Side-chain swaps in a nanobody against a bacterial relaxase domain

The target was a bacterial relaxase/mobilization nuclease domain-containing protein.

Target sequence: MIVQFFNRGKGGGSGPIDYLLGKDRDREEARLLRGDPEETAALINSSDYAKKYTAGCLSFEESNNPAEQKHALMDSFEECIFAGLDKDQYNCLWVEHRDKGRLELNFVIPNIELLSGKRLQP

Starting nanobody, numbered sequentially along the chain: QWQLVESGGGLVQAGGSLRLSCTASGFEEEPYTMGWYRQTAGNEREWVAFIRRYGLTIYADSVKGRFTISRDNAKNTVYLQMNSLKPEDTAVYYCATSRYTRYDYRKYWGQGTPVTVSS

Predicted complex (target, then binder):
């Protein structure tokens, strides 16, 4: 498993979501696992900060298909990244991609802490 | 069996007000976010407002300053107060919530409550 954080996050909320799911939410080999795309986009767009979101992925080898373990892996990642926050204090969209059998777990995080309204930098 | 039950729709003159309600019941886990969408004939449903469990609210630009979403967690009810209504607000309004299953994401919809704003 490889963890990557992408060097982006200054654009509006529709960009990363349209990339992950398709503009009409019809991207082949993409599956929404957690989150509401419209909520995530609205949270990103509500930010006055230059960097509005954090995006990245968890990547796996083609032969490693942790279907039953996907949610446990996402839970562990969120516990690490959002240490000290309750689930109500952050938003995290998860989209699965499969590229020639390789599993990718893509995430998009609005850079806002949802109780205080202050900037969150995962 | 889960339910989302909307109420409060009707006919109102432009400039008037309506208050929509949506009560959720029968969900195994309390949703973090509830919201409202609306749909005009021949168009896709459009997002109107979201509210998080802690009370953070987010609005579509077309309704900011006119609509207020609120939540009563004790009653599992979300409200949409619609003020300064315009004919363009005429739509069927749907309550929605999202729920994550073990293997999938699922959005749940109410049956809809029609709102007509006459000019």

All structures and binding effects described here were computed, and only experiments could confirm them.

The first mutant carried E30->D in CDR1, where the glutamate had no lasting contact with the target. The E30->D form was predicted to perform better than the starting design and became the current lead. The shorter aspartate made no lasting contact either, and the binder's R53 lost its packing against target D88, so the contacts did not explain the gain.

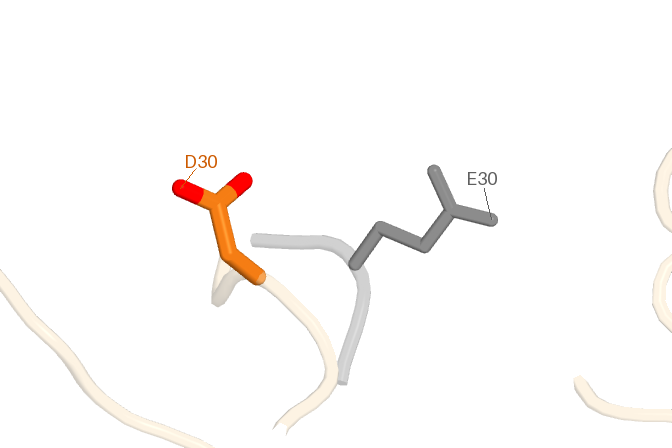
The E30->D swap, with the old side chain in gray and the new one in orange; target residues, blue in close-ups, were too distant to be drawn here. Each close-up shows one of several predicted models, with close polar atoms joined by dashes; a bond that most other predictions lack is treated as absent in the text.

The swap R53->V replaced a CDR2 arginine that now only grazed target D88. Carrying it, the binder was severely impaired in predicted binding relative to the current lead. The mutant could not be placed reliably on the target, leaving no new contacts to inspect. The arginine's positive charge may have mattered near this acidic surface even without close packing.

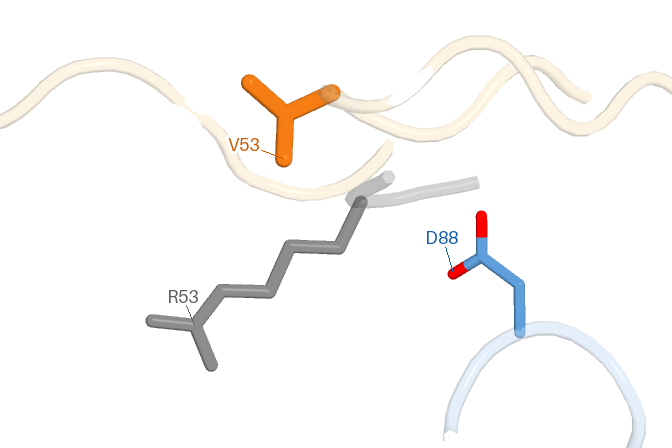
R53->V laid onto the earlier pose, beside target D88.

Also in CDR2, L56->K changed a leucine that lay against target D88, L114 and L115 and formed a hydrogen bond from its own backbone to D88. Given this swap, the mutant was expected to fall short of the current lead. The lysine merely brushed L114, and the binder's R52 lost a hydrogen bond to the backbone of target D88. A charged side chain was probably a poor partner for the target's leucines.

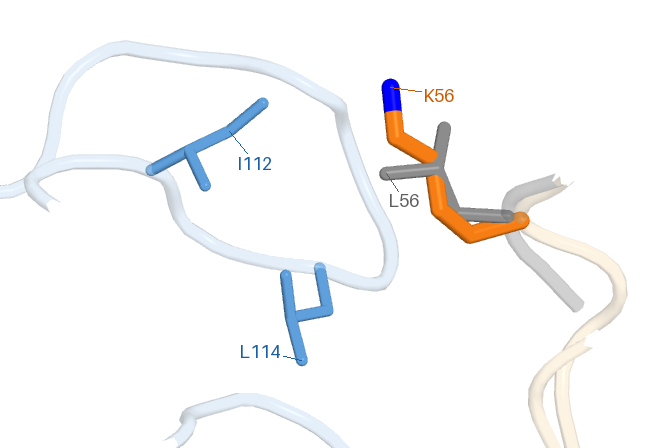
L56->K with target I112 and L114.

The mutant L56->S put serine in place of the same leucine, the neighbor of target D88, L114 and L115. This form performed worse than the current lead in the predictions. Serine kept no stable contact, and the binder's R52 again lost its bond to the D88 backbone, although its Y103 gained packing against target H71. A small polar group presumably could not cover the nonpolar surface that leucine had reached.

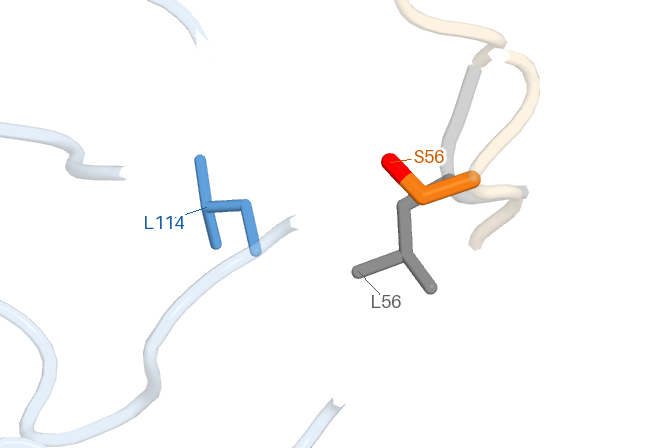
L56->S with target L114.

With L56->F, an aromatic ring replaced the leucine beside target D88, L114 and L115. The binder's predicted binding improved, and this mutant became the current lead. The phenylalanine rested against target L43, I112, L114 and G117. Nearby, binder R53 regained its packing against target D88, and binder Y54 settled against target D86 and Q89. The larger nonpolar side chain appeared to fill a hydrophobic patch that leucine had covered only in part.

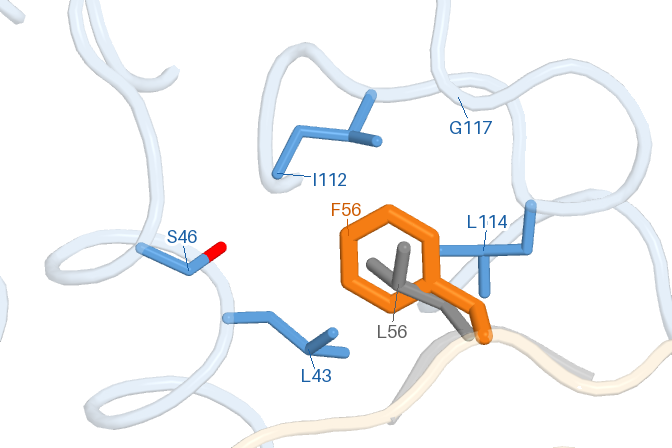
L56->F with target L43, S46, I112, L114 and G117.

Next, F56->N exchanged the ring that touched target L43, I112, L114 and G117 for a small amide. The mutant was expected to fall far short of the current lead, and no dependable bound arrangement emerged. As with lysine and serine, the likely fault was a polar group facing a hydrophobic patch.

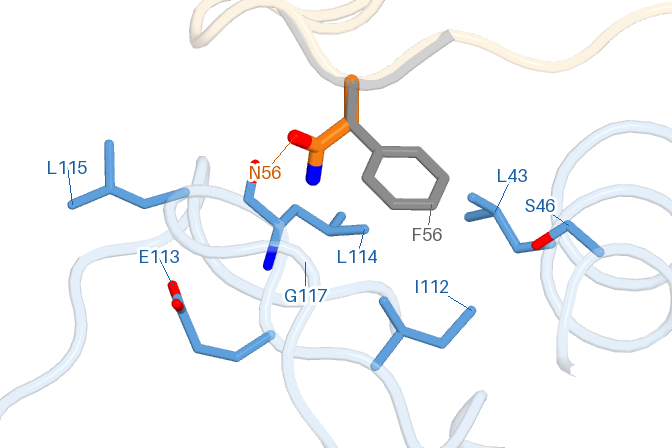
F56->N laid onto the earlier pose, with target residues including L43, I112, L114 and G117.

The swap Y54->M removed a CDR2 tyrosine that hydrogen-bonded to target D86 and lay against D86, D88, Q89 and L115. The methionine form was computed to perform about on a par with the current lead and was not kept. It retained contact with D86, D88 and L115 but lacked the hydrogen bond, while elsewhere the binder's Y37, S98 and Y105 picked up contacts with target E38, D36 and L32, respectively. The tyrosine hydroxyl thus seemed dispensable when enough bulk remained.

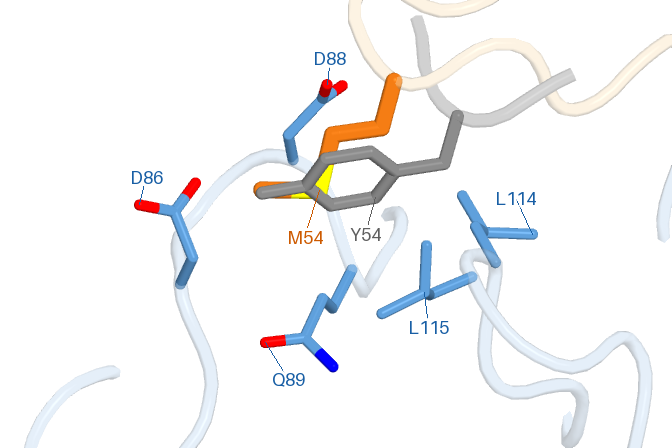
Y54->M with target D86, D88, Q89, L114 and L115.

In CDR3, Y105->L replaced a tyrosine that leaned on target G35 and D36. Carrying leucine there, the binder was improved in modelled binding and took over as the current lead. The new side chain lay along target L32, L33 and R34, and the binder's framework residue Y37 came against target E38. Leucine probably fitted the nonpolar parts of this stretch better than the bulkier tyrosine had.

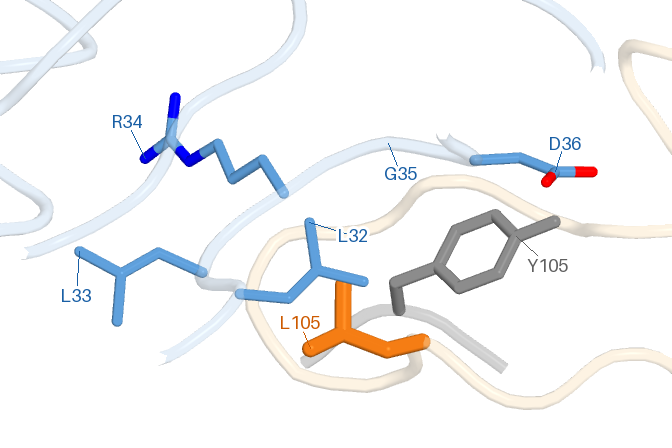
Y105->L with target L32, L33, R34, G35 and D36.

The mutant L105->D placed a carboxylate where leucine had met target L32, L33 and R34. It was expected to bind far less well than the current lead. Aspartate held no persistent contact, despite the nearby R34. The two side chains are similar in size, so the loss pointed to a need for nonpolar character, perhaps compounded by repulsion from target D36.

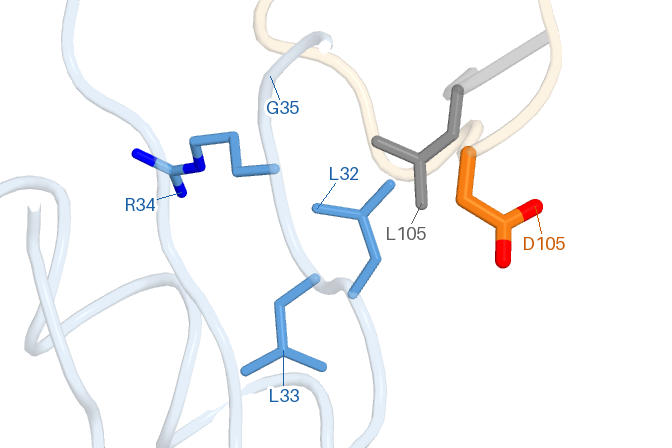
L105->D with target L32, L33, R34 and G35.

Back in CDR1, T33->V altered a threonine that both touched and hydrogen-bonded to target E39. Against the target, the valine form was predicted to perform far worse than the current lead. Valine still touched E39 but could not form the hydrogen bond. Binder R52 gained packing against E39 while losing its bond to the backbone of target K87, and binder L105 parted from target L32. Because valine is nearly threonine's shape, with a methyl in place of the hydroxyl, the missing bond to E39 was the likeliest cause.

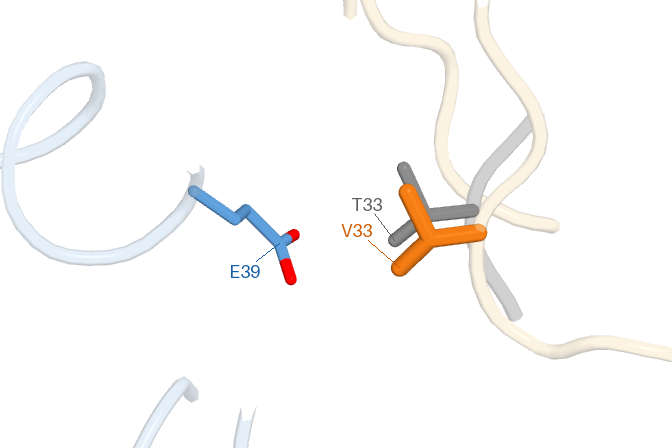
T33->V with target E39.

The swap F56->Y added a hydroxyl to the ring seated against target L43, I112, L114 and G117. The binder was essentially unchanged in predicted binding, and the current lead kept phenylalanine. Tyrosine preserved the ring's contacts and added a hydrogen bond to target S46. The ring apparently did the work, and the new bond may only have repaid the cost of taking the hydroxyl out of water.

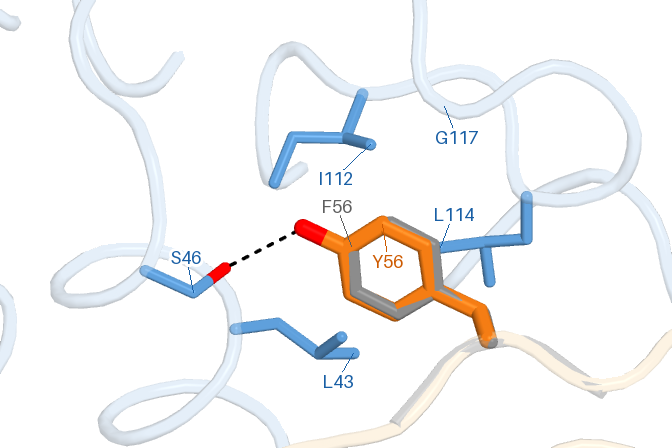
F56->Y with target L43, S46, I112, L114 and G117.

The mutant R53->S/Y54->D/F56->L changed three CDR2 residues together. R53 had formed a salt bridge with target D88, Y54 had contacted target D86, D88, Q89 and L115, and F56 had covered the patch around target L43 and I112. Given these swaps, the mutant was expected to fall far below the current lead, and its position on the target could not be established. Removing a positive charge and adding a negative one beside the target's aspartates, while shrinking residue 56, could all have hurt, but their shares could not be separated.

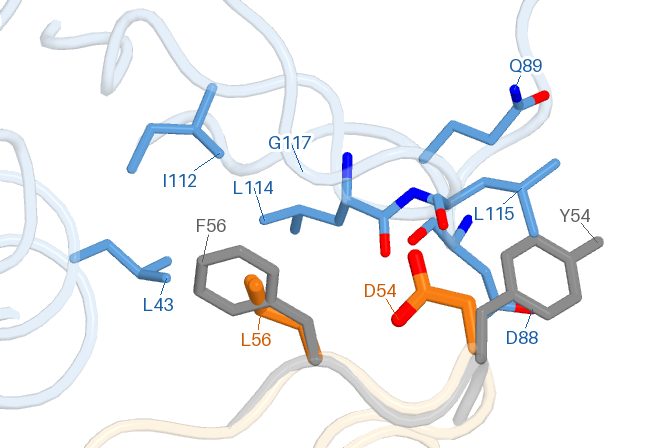
Y54->D and F56->L laid onto the earlier pose, with target residues including L43, D88, Q89, I112 and L115.

With Y54->G, the binder gave up the entire side chain that had contacted target D86, D88, Q89 and L115. This form was computed to perform worse than the current lead. Glycine scarcely reached L115, although binder R52 gained a hydrogen bond to the backbone of target D88. Set beside the tolerated methionine, the result suggested that position 54 needed bulk for packing; glycine may also have loosened the loop.

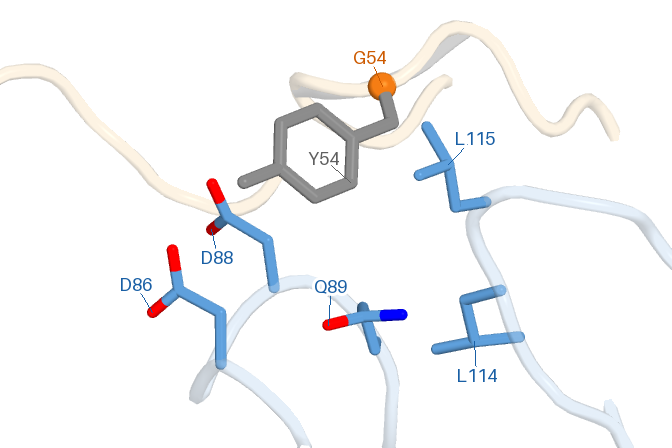
Y54->G with target D86, D88, Q89, L114 and L115.

The CDR3 swap K107->H replaced a lysine that formed salt bridges with target D36 and E38. Carrying histidine, the binder showed about the same modelled binding as the current lead, which retained lysine. Histidine lay against D36 and hydrogen-bonded to it. The binder's Y32, Y100 and Y103 gained contacts with target N91, G35 and R34, respectively, while its Y32, R52 and L105 lost contacts with target D88, K87 and L32. The new interactions may have offset the lost ones, including the salt bridges.

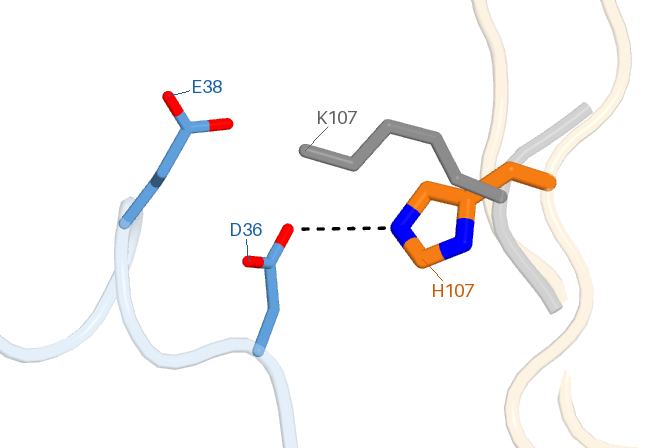
K107->H with target D36 and E38.

The mutant R52->F/Y54->L/T101->E combined changes in CDR2 and CDR3. R52 had formed a salt bridge with target E39, hydrogen-bonded to the backbone of target K87 and Y90, and touched L114. Y54 had contacted target D86, D88, Q89 and L115, whereas T101 had no regular partner. Given these swaps, the mutant was expected to surpass the current lead, and it became the new lead.

The binder shifted on the target. Its F52 lay against target L43 and L114, its L54 met target D88, Q89 and L115, and its E101 remained without a regular partner. Binder Y32 left target D88 to hydrogen-bond with N91 and the backbone of Y90, and binder Y103 reached target R34, while binder Y37 and L105 lost contact with target E38 and L32, respectively. Fuller coverage of the hydrophobic patch was a plausible reason for the gain, but no swap was tested alone, so none could be credited.

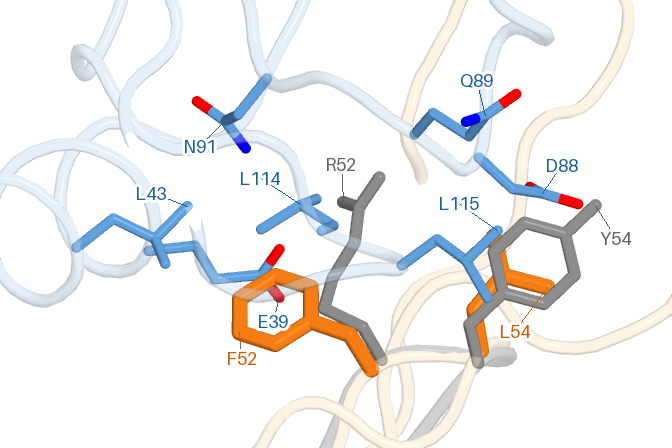
R52->F and Y54->L with target E39, L43, D88, Q89, N91, L114 and L115.

This mutant was the best design overall and differed from the starting nanobody by E30->D/R52->F/Y54->L/L56->F/T101->E/Y105->L. It was predicted to bind far better than the starting design, and its interface was modelled with confidence.

Final sequence: QWQLVESGGGLVQAGGSLRLSCTASGFEEDPYTMGWYRQTAGNEREWVAFIFRLGFTIYADSVKGRFTISRDNAKNTVYLQMNSLKPEDTAVYYCATSRYERYDLRKYWGQGTPVTVSS

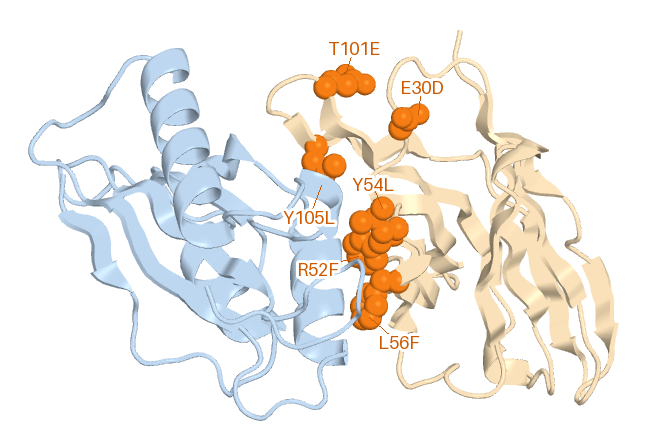
The final complex, with the target in pale blue, the binder in pale orange and the side chains that differ from the start as orange spheres.

Taken together, the predictions favored a binder that covered the target's nonpolar patches and offered polar partners to the acidic residues around them. The patch at target L43, I112 and L114 was best served by an aromatic ring at binder position 56, either phenylalanine or tyrosine, joined in the final model by the binder's F52 and I58. Binder position 54 called for a sizeable, largely nonpolar side chain, and position 105 did best with leucine, near target residues 32 to 36.

Among the binder's polar residues, the predictions favored the hydroxyl of T33 facing target E39 and the arginine at 53 beside target D88, while either lysine or histidine at 107 served opposite target D36. Aspartate at binder position 30 was also preferred, for no visible reason. The changes to avoid, by these predictions, were lysine or small polar residues at 56, aspartate at 105, glycine at 54, and valine in place of T33 or R53.